Binder design against a HEPN domain-containing protein from Enterobacterales

A glycine, the one residue with no side chain, lay exposed in the middle of the helical site on this target, a HEPN domain-containing protein from Enterobacterales. All structures were computed, and each effect described here rests on a model's assessment of the interface rather than on a measurement.

Target sequence: MPVTPDDFLDLACDFDSAADEMQLRNSVSRAYYSGYLHVIDRVKKAGILLSDAPSGMHDKLINSLNANLCSGLNGGMTPPKQKELAGILHLTKQLRTKADYKLKETVTQYDKDAAIANAREIKSMLP

Starting binder sequence: QSEAERRKIAELRKAIEFLLIRINQFYEYLKTEDDPTIRQLMKDGIKMARAKYNKAKEELRRRQ

A model of the two together, with the target as the first chain:
């Protein structure tokens, strides 16, 4: 495997936030993808079938967790834990959407710190 | 205070800070979310984050 989900988080932490806002945007985007990739890799390895709703893979994952369709994660993930994971993923996805697409909004150090903290917690929920 | 105790207090303060950030972000995104399923997901996220926040604040208080 050329890269891992942890490589994305490492990169998110390494961008020089003082340089310009694009570095903050990069950090938020990479942090989100680290969290997303950690979860989706475990979903695939567990053979979990996500919701069949007509939506993008990110929303399929979030909605499936919220609907308790991913109970096979970690050899058993309870409905409250799946819902907590879905909530954290949803928040971080909103930050990534801002960083990647909202050209007229300002992405801040606060946004970077939140995205990285969320990615770390997502990883901690998937030992 | 031992070195280990100082580290635990710092960890609690950081956890409290990030939990408050998470709660505030849920409230902010609720202002514009129209999907009732996603709204409920965020409300549940607030409830869970508040519970963790309160527990962390209580533990910090006991150690100070």
């Amino acid at each position: 495997m050329p890269v891992t989900p942890d490589d994305f988080l490492d990169l998110a932490c390494d961008f020089d936030s003082a340089a310009d806002e694009m570095q903050l945007r990069n950090s938020v985007s990479r942090a989100y993808y680290s969290g997303y990739l950690h979860v989706i890799d475990r979903v695939k390895k567990a053979g979990i079938l996500l919701s069949d709703a007509p939506s993008g893979m990110h929303d399929k994952l979030i909605n499936s967790l919220n609907a308790n369709l991913c109970s096979g994660l970690n050899g058993g993930m309870t409905p409250p834990k799946q819902k907590e994971l879905a909530g954290i993923l949803h928040l971080t996805k909103q930050l990534r959407t801002k960083a990647d697409y909202k050209l007229k909004e300002t992405v801040t150090q606060y946004d970077k710190d939140a995205a990285i903290a969320n990615a770390r917690e997502i990883k901690s929920m998937l030992p | 205070q031992s070195e280990a105790e100082r580290r635990k207090i710092a960890e609690l303060r950081k956890a409290i800070e990030f939990l408050l950030i998470r709660i505030n972000q849920f409230y902010e995104y609720l202002k514009t979310e129209d999907d009732p399923t996603i709204r409920q997901l965020m409300k549940d996220g607030i409830k869970m984050a508040r519970a963790k926040y309160n527990k962390a604040k209580e533990e910090l208080r006991r150690r100070q």

The glycine was the target's G87, one helical turn from L91. The binder began with two helices laid across this surface, the first presenting F18, I21, R22, Q25, F26 and Y29, and the second I38, L41, M42, D44, M48 and K52. Each variant was made from, and compared with, the best binder up to that point, called the parent sequence.

The first variant carried L41→N in the second helix, where the leucine had rested against the target's N66, K83, A86 and G87. It was predicted to diminish binding greatly. The binder could no longer be placed on the target with confidence. Asparagine is close to leucine in size but polar, so it probably made a poor cover for the small, nonpolar patch of alanine and glycine.

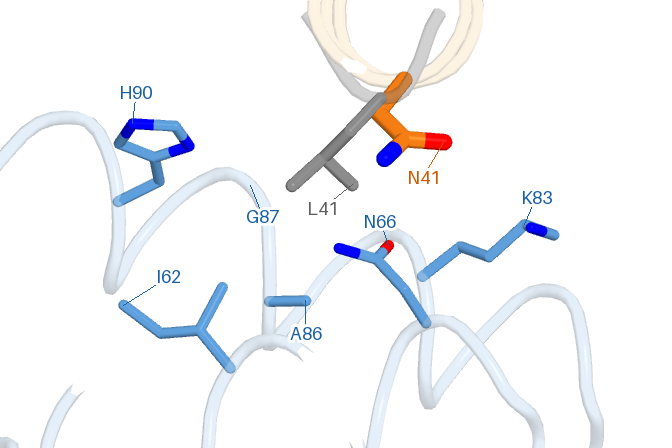
The binder's L41→N, with the old side chain in gray, the new one in orange and target residues including N66, K83, A86 and G87 in blue. The close-ups each come from a single predicted structure, whose polar contacts are dashed; only those that persist from model to model count as bonds in the text.

R22→I/F26→W altered adjacent turns of the first helix. The arginine had lain against the target's I88 and L91, with a hydrogen bond to N118 and a salt bridge to E121, while the phenylalanine had covered G87 and L91. Predicted binding diminished sharply, and no reliable complex emerged. A branched isoleucine or a larger ring might each have fitted badly, but their effects could not be separated.

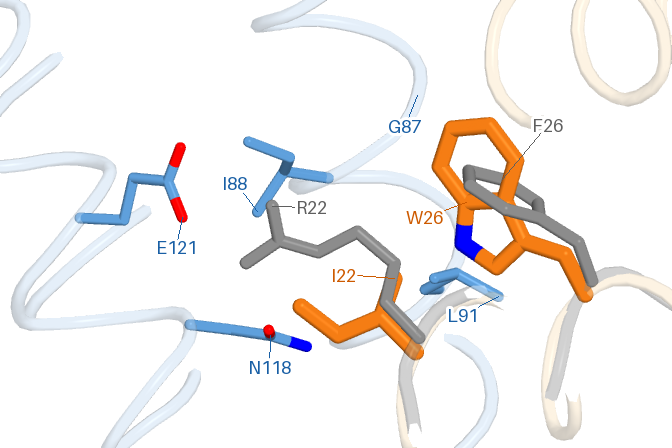
R22→I/F26→W, overlaid on the parent's pose beside the target's G87, I88, L91, N118 and E121.

In I21→R/F26→M, the isoleucine being replaced had touched the target's Y110, and the phenylalanine its G87 and L91. The pair was predicted to diminish binding by a wide margin. The new arginine stayed against Y110 and made a backbone hydrogen bond with it, but methionine reached only L91, and the binder's D44 lost its salt bridge to the target's K83. Uncovering the glycine was a plausible cause, although the arginine may have contributed.

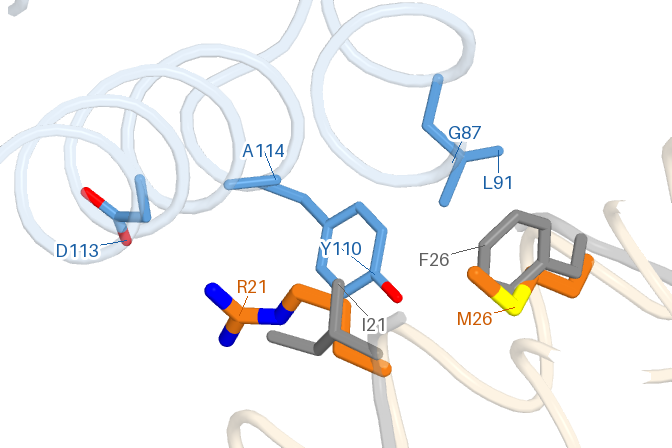
I21→R/F26→M with the target's G87, L91, Y110, D113 and A114.

F26→L changed only the ring that lay over the target's G87 and L91. Binding was predicted to diminish greatly, and the binder's position became uncertain. Since leucine is also hydrophobic, a greasy side chain was apparently not enough. The site seemed to favor a flat ring, which can lie close to a helix where glycine leaves the backbone exposed.

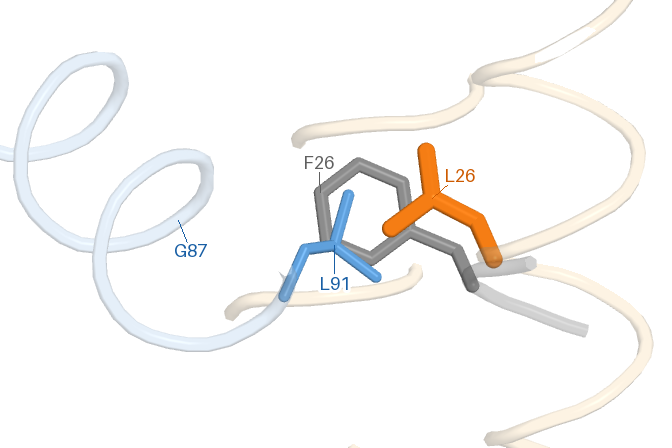
F26→L beside the target's G87 and L91.

E28→A removed a charge from a first-helix position that had no lasting contact with the target. Predicted binding was essentially unchanged, and the parent sequence was kept. Alanine made no steady contact either, as expected for a position outside the interface.

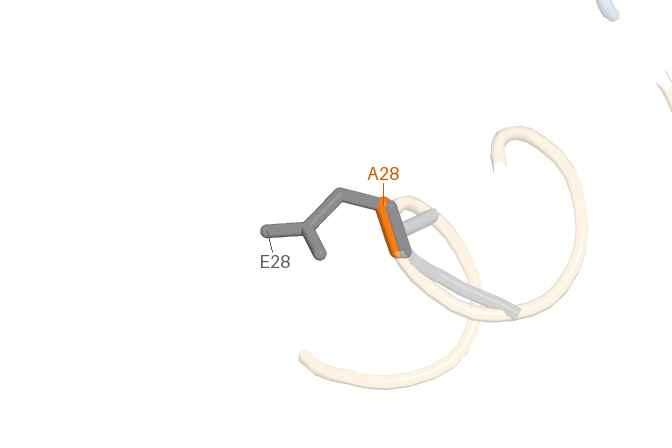
E28→A, with no target residue near enough to be drawn.

F26→Y added a hydroxyl to the ring covering the target's G87 and L91. This change was predicted to boost binding, and the variant became the parent sequence. Tyrosine rested on the same two residues, so the contacts alone did not explain the gain. It may have preserved the fit of the ring while offering a polar group to the nearby target backbone.

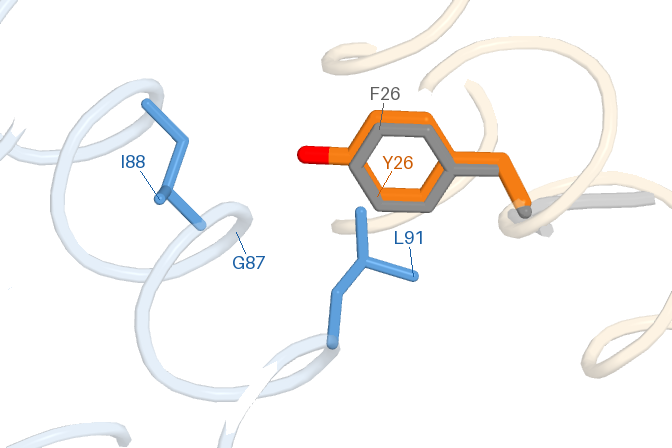
F26→Y beside the target's G87, I88 and L91.

Y26→S exchanged that tyrosine, seated on the target's G87 and L91, for a much smaller hydroxyl-bearing residue. Modelled binding diminished steeply. Serine only grazed L91, which the binder's M42 now touched, and the binder's M48 lost contact with the target's K83. A hydroxyl without the ring presumably could not fill the space over the glycine.

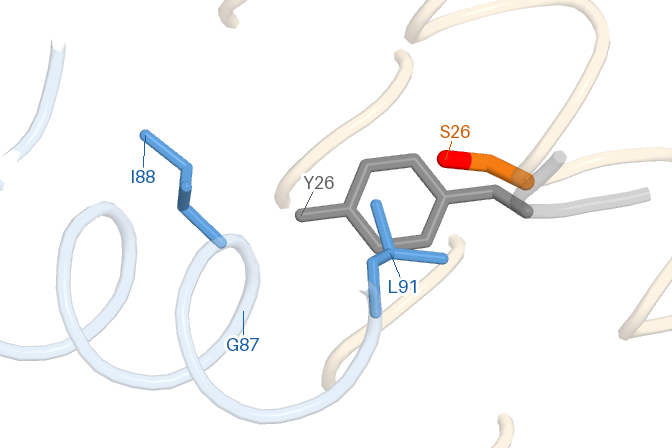
Y26→S with the target's G87, I88 and L91.

R22→P/L41→V made a change in each helix. The arginine had engaged the target's I88, L91, N118 and E121, and the leucine its N66, K83, A86 and G87. Together the changes were predicted to diminish binding severely, leaving no dependable placement for the binder. Proline tends to break a helix and valine has less reach than leucine, so either could have been responsible.

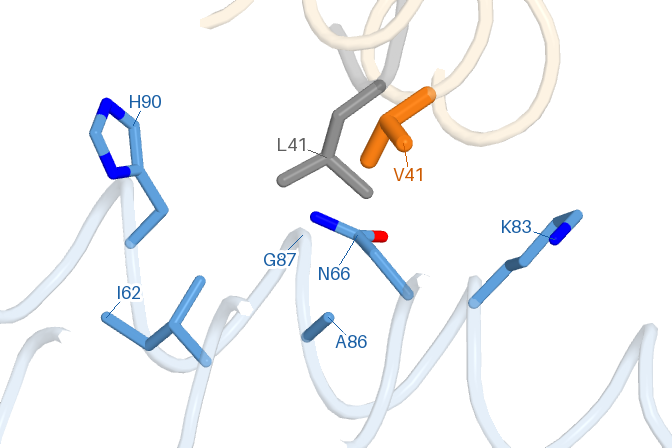
L41→V among the target's N66, K83, A86 and G87.

D44→T/K52→R altered two charged residues of the second helix. In the parent sequence the aspartate only brushed the target's K83, while the lysine formed salt bridges with E84 and E121, close to the like charge of K81. The variant was predicted to diminish binding. Threonine still brushed K83 and arginine kept both bridges, while the binder's M48 traded the target's K83 for P80. These small shifts gave no clear explanation for the loss.

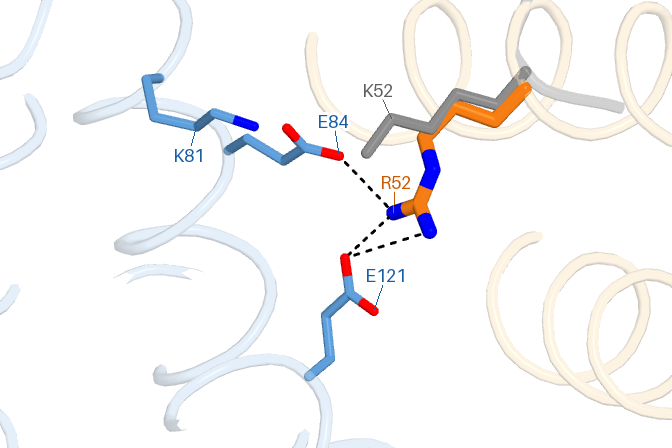
K52→R near the target's K81, E84 and E121.

R22→Y put an aromatic ring where arginine had run past the target's I88 and L91 to bond with N118 and E121. On its own, this change greatly diminished predicted binding. No trustworthy arrangement of the complex was found. A broad, rigid ring may not have fitted a space that a slender, flexible side chain could thread.

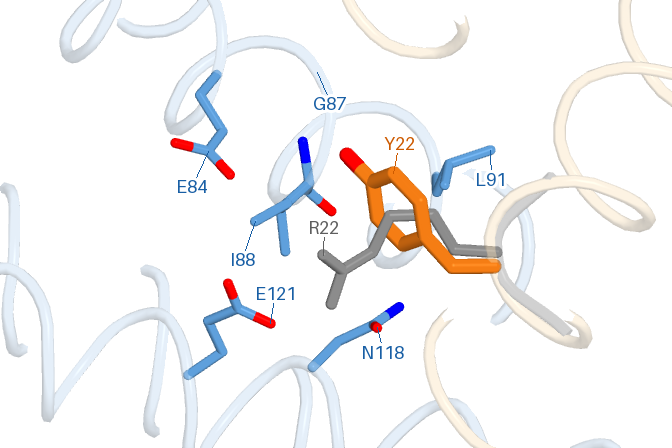
R22→Y, overlaid on the parent's pose near the target's I88, L91, N118 and E121.

L41→K/M48→V replaced the leucine on the target's N66, K83, A86 and G87, along with a methionine lying against K83 and E84. Binding was predicted to diminish markedly. Lysine retained only N66 and valine only E84. Elsewhere, the binder's Y26 came off the target's G87, and its Y29 took over from I38 in touching the target's H90. A charge at position 41 probably suited the nonpolar patch poorly, though the valine's share was not isolated.

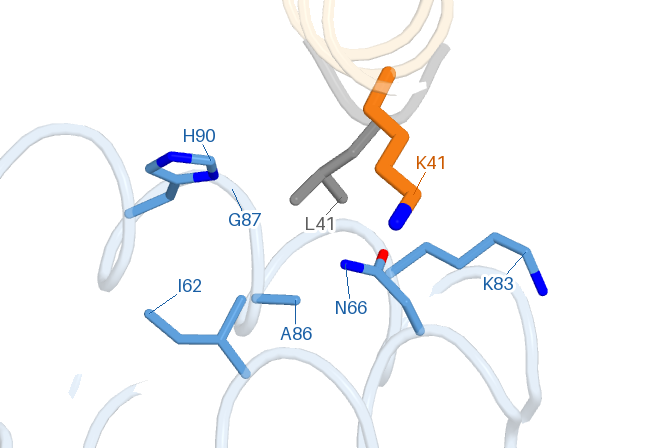
L41→K with the target's N66, K83, A86, G87 and H90.

R22→E/K52→D reversed two binder charges. Both old residues had formed salt bridges with the target's E121, and the lysine another with E84. The reversal was predicted to diminish binding drastically, and the binder found no convincing position. Repulsion from those target glutamates was a likely reason, although neither change was tried alone.

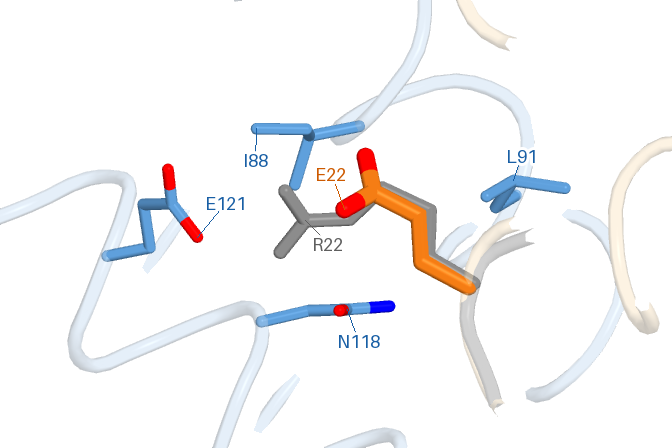
R22→E, overlaid on the parent's pose beside the target's I88, L91, N118 and E121.

R22→S/Y29→A shortened two side chains of the first helix, the arginine that met the target's I88, L91, N118 and E121 and the tyrosine that lay on L91 and Q94. Predicted binding held about level, and the parent sequence stayed. Both new residues made only glancing contact, and the binder's K52 lost its bridge to E121. However, the binder's F18, I21 and N24 gained contacts with the target's E121, A114 and Y110, respectively, which may have compensated. The arginine was thus dispensable in this combination, suggesting that the earlier losses owed more to its replacements, or to accompanying changes, than to its absence.

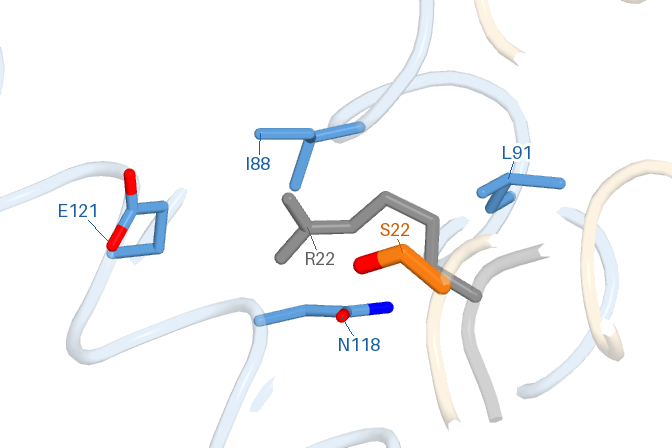
R22→S with the target's I88, L91, N118 and E121.

F18→Q/N24→E changed a phenylalanine resting on the target's A117 and an asparagine that just reached Y110. The pair left predicted binding much as it was and was not carried forward. Glutamine still lay on A117 and glutamate formed a hydrogen bond with Y110, while the binder's R22 lost its salt bridge to the target's E121. Position 18 appeared not to need a ring, though opposing effects could have cancelled.

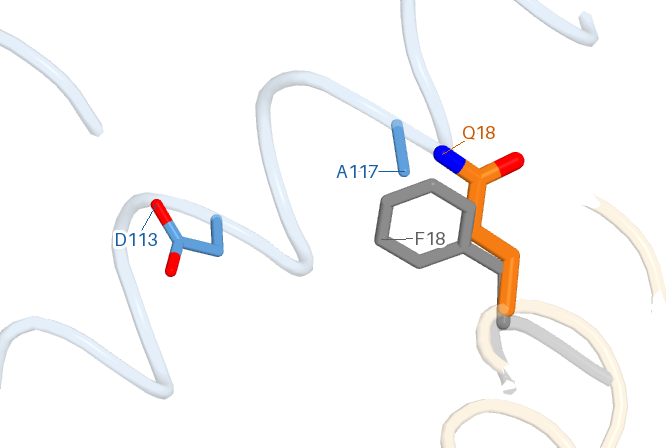
F18→Q beside the target's D113 and A117.

F18→D/Q25→T replaced the same phenylalanine on the target's A117, together with a glutamine that touched L91. Binding was predicted to be boosted, and both changes entered the parent sequence. Aspartate kept the A117 contact, and threonine met the target's L95 as well as L91. The binder's I21 gained the target's A114 and its N24 a hydrogen bond to Y110, while its R22 left L91 and lay against E121 without a salt bridge. Threonine's methyl group may have suited the two leucines and let the helix settle closer, but neither change could be credited alone.

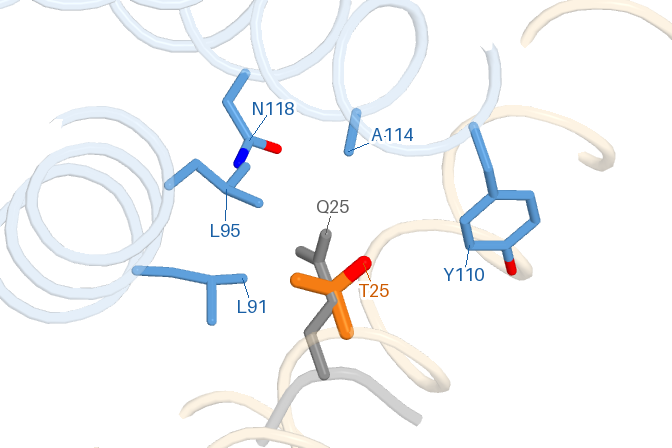
Q25→T among the target's L91, L95, Y110, A114 and N118.

Q1→M/Y27→K changed the binder's first residue and a tyrosine in the first helix, neither of which had steady contact with the target. There was no appreciable effect on predicted binding, so the parent sequence was retained. The new residues also made no lasting contact, which probably explained the indifference.

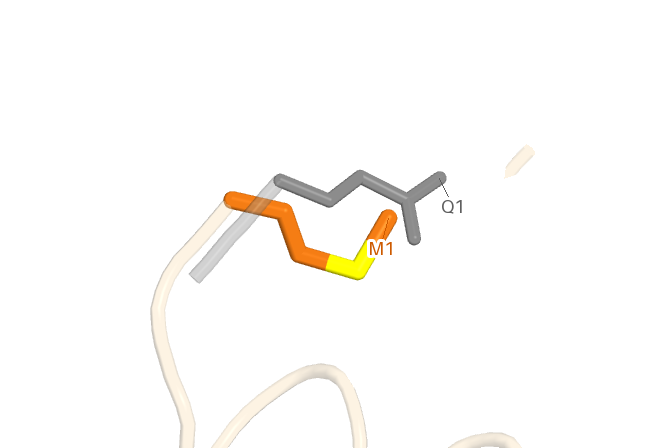
Q1→M, with no target residue close enough to show.

M48→A trimmed a second-helix methionine that lay against the target's E84. Binding was predicted to stay about the same, and the change was not adopted. Alanine still touched E84, suggesting that the rest of the methionine side chain had added little.

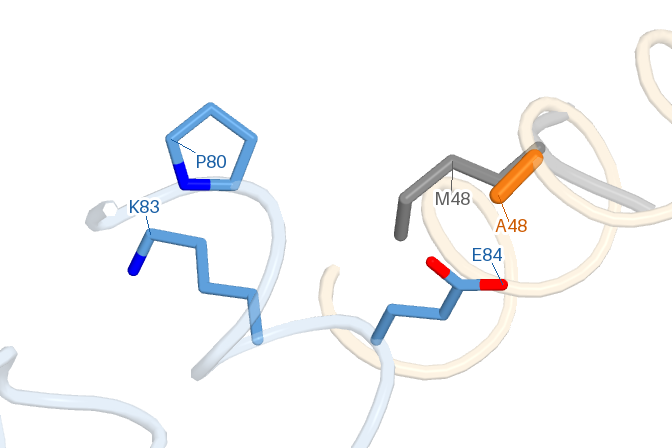
M48→A near the target's P80, K83 and E84.

The best design overall carried F18→D/Q25→T/F26→Y, which together were predicted to boost binding greatly over the starting binder. In its confidently modelled interface, the binder's Y26 lay on the target's G87 and L91 and also formed hydrogen bonds to the backbone of G87 and I88, a possible reason for tyrosine's advantage over phenylalanine.

Final binder sequence: QSEAERRKIAELRKAIEDLLIRINTYYEYLKTEDDPTIRQLMKDGIKMARAKYNKAKEELRRRQ

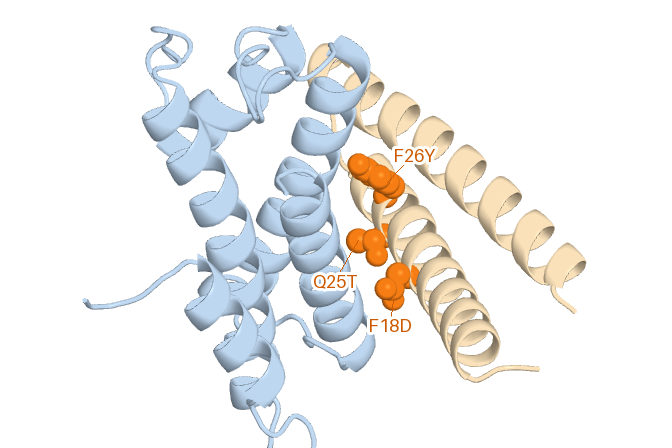
The whole final complex, with the target in pale blue, the binder in pale orange and the side chains changed by F18→D/Q25→T/F26→Y as orange spheres.

Above all, the predictions favored a binder that covered the target's G87 and its neighbors with two well-fitted side chains. Binder position 26 called for an aromatic ring, tyrosine ahead of phenylalanine, and position 41 for leucine. Threonine at binder position 25, against the target's L91 and L95, was favored in combination with aspartate at 18. The binder's I21 on the target's Y110 and A114, and its I38 and M42 on H90, extended the modelled interface, though none was changed alone. Lysine at binder position 52 complemented the target's E84 and E121, and position 22 accepted arginine or, alongside alanine at 29, a small serine. Binder positions 1, 27, 28 and 48 tolerated the changes tried.

The predictions argued most directly against leucine or serine at binder position 26, asparagine at 41 and a bulky tyrosine at 22. Less certainly, because the changes came in pairs, they also disfavored tryptophan or methionine at 26, valine or lysine at 41, isoleucine or proline at 22, and acidic residues at 22 and 52 facing the target's glutamates.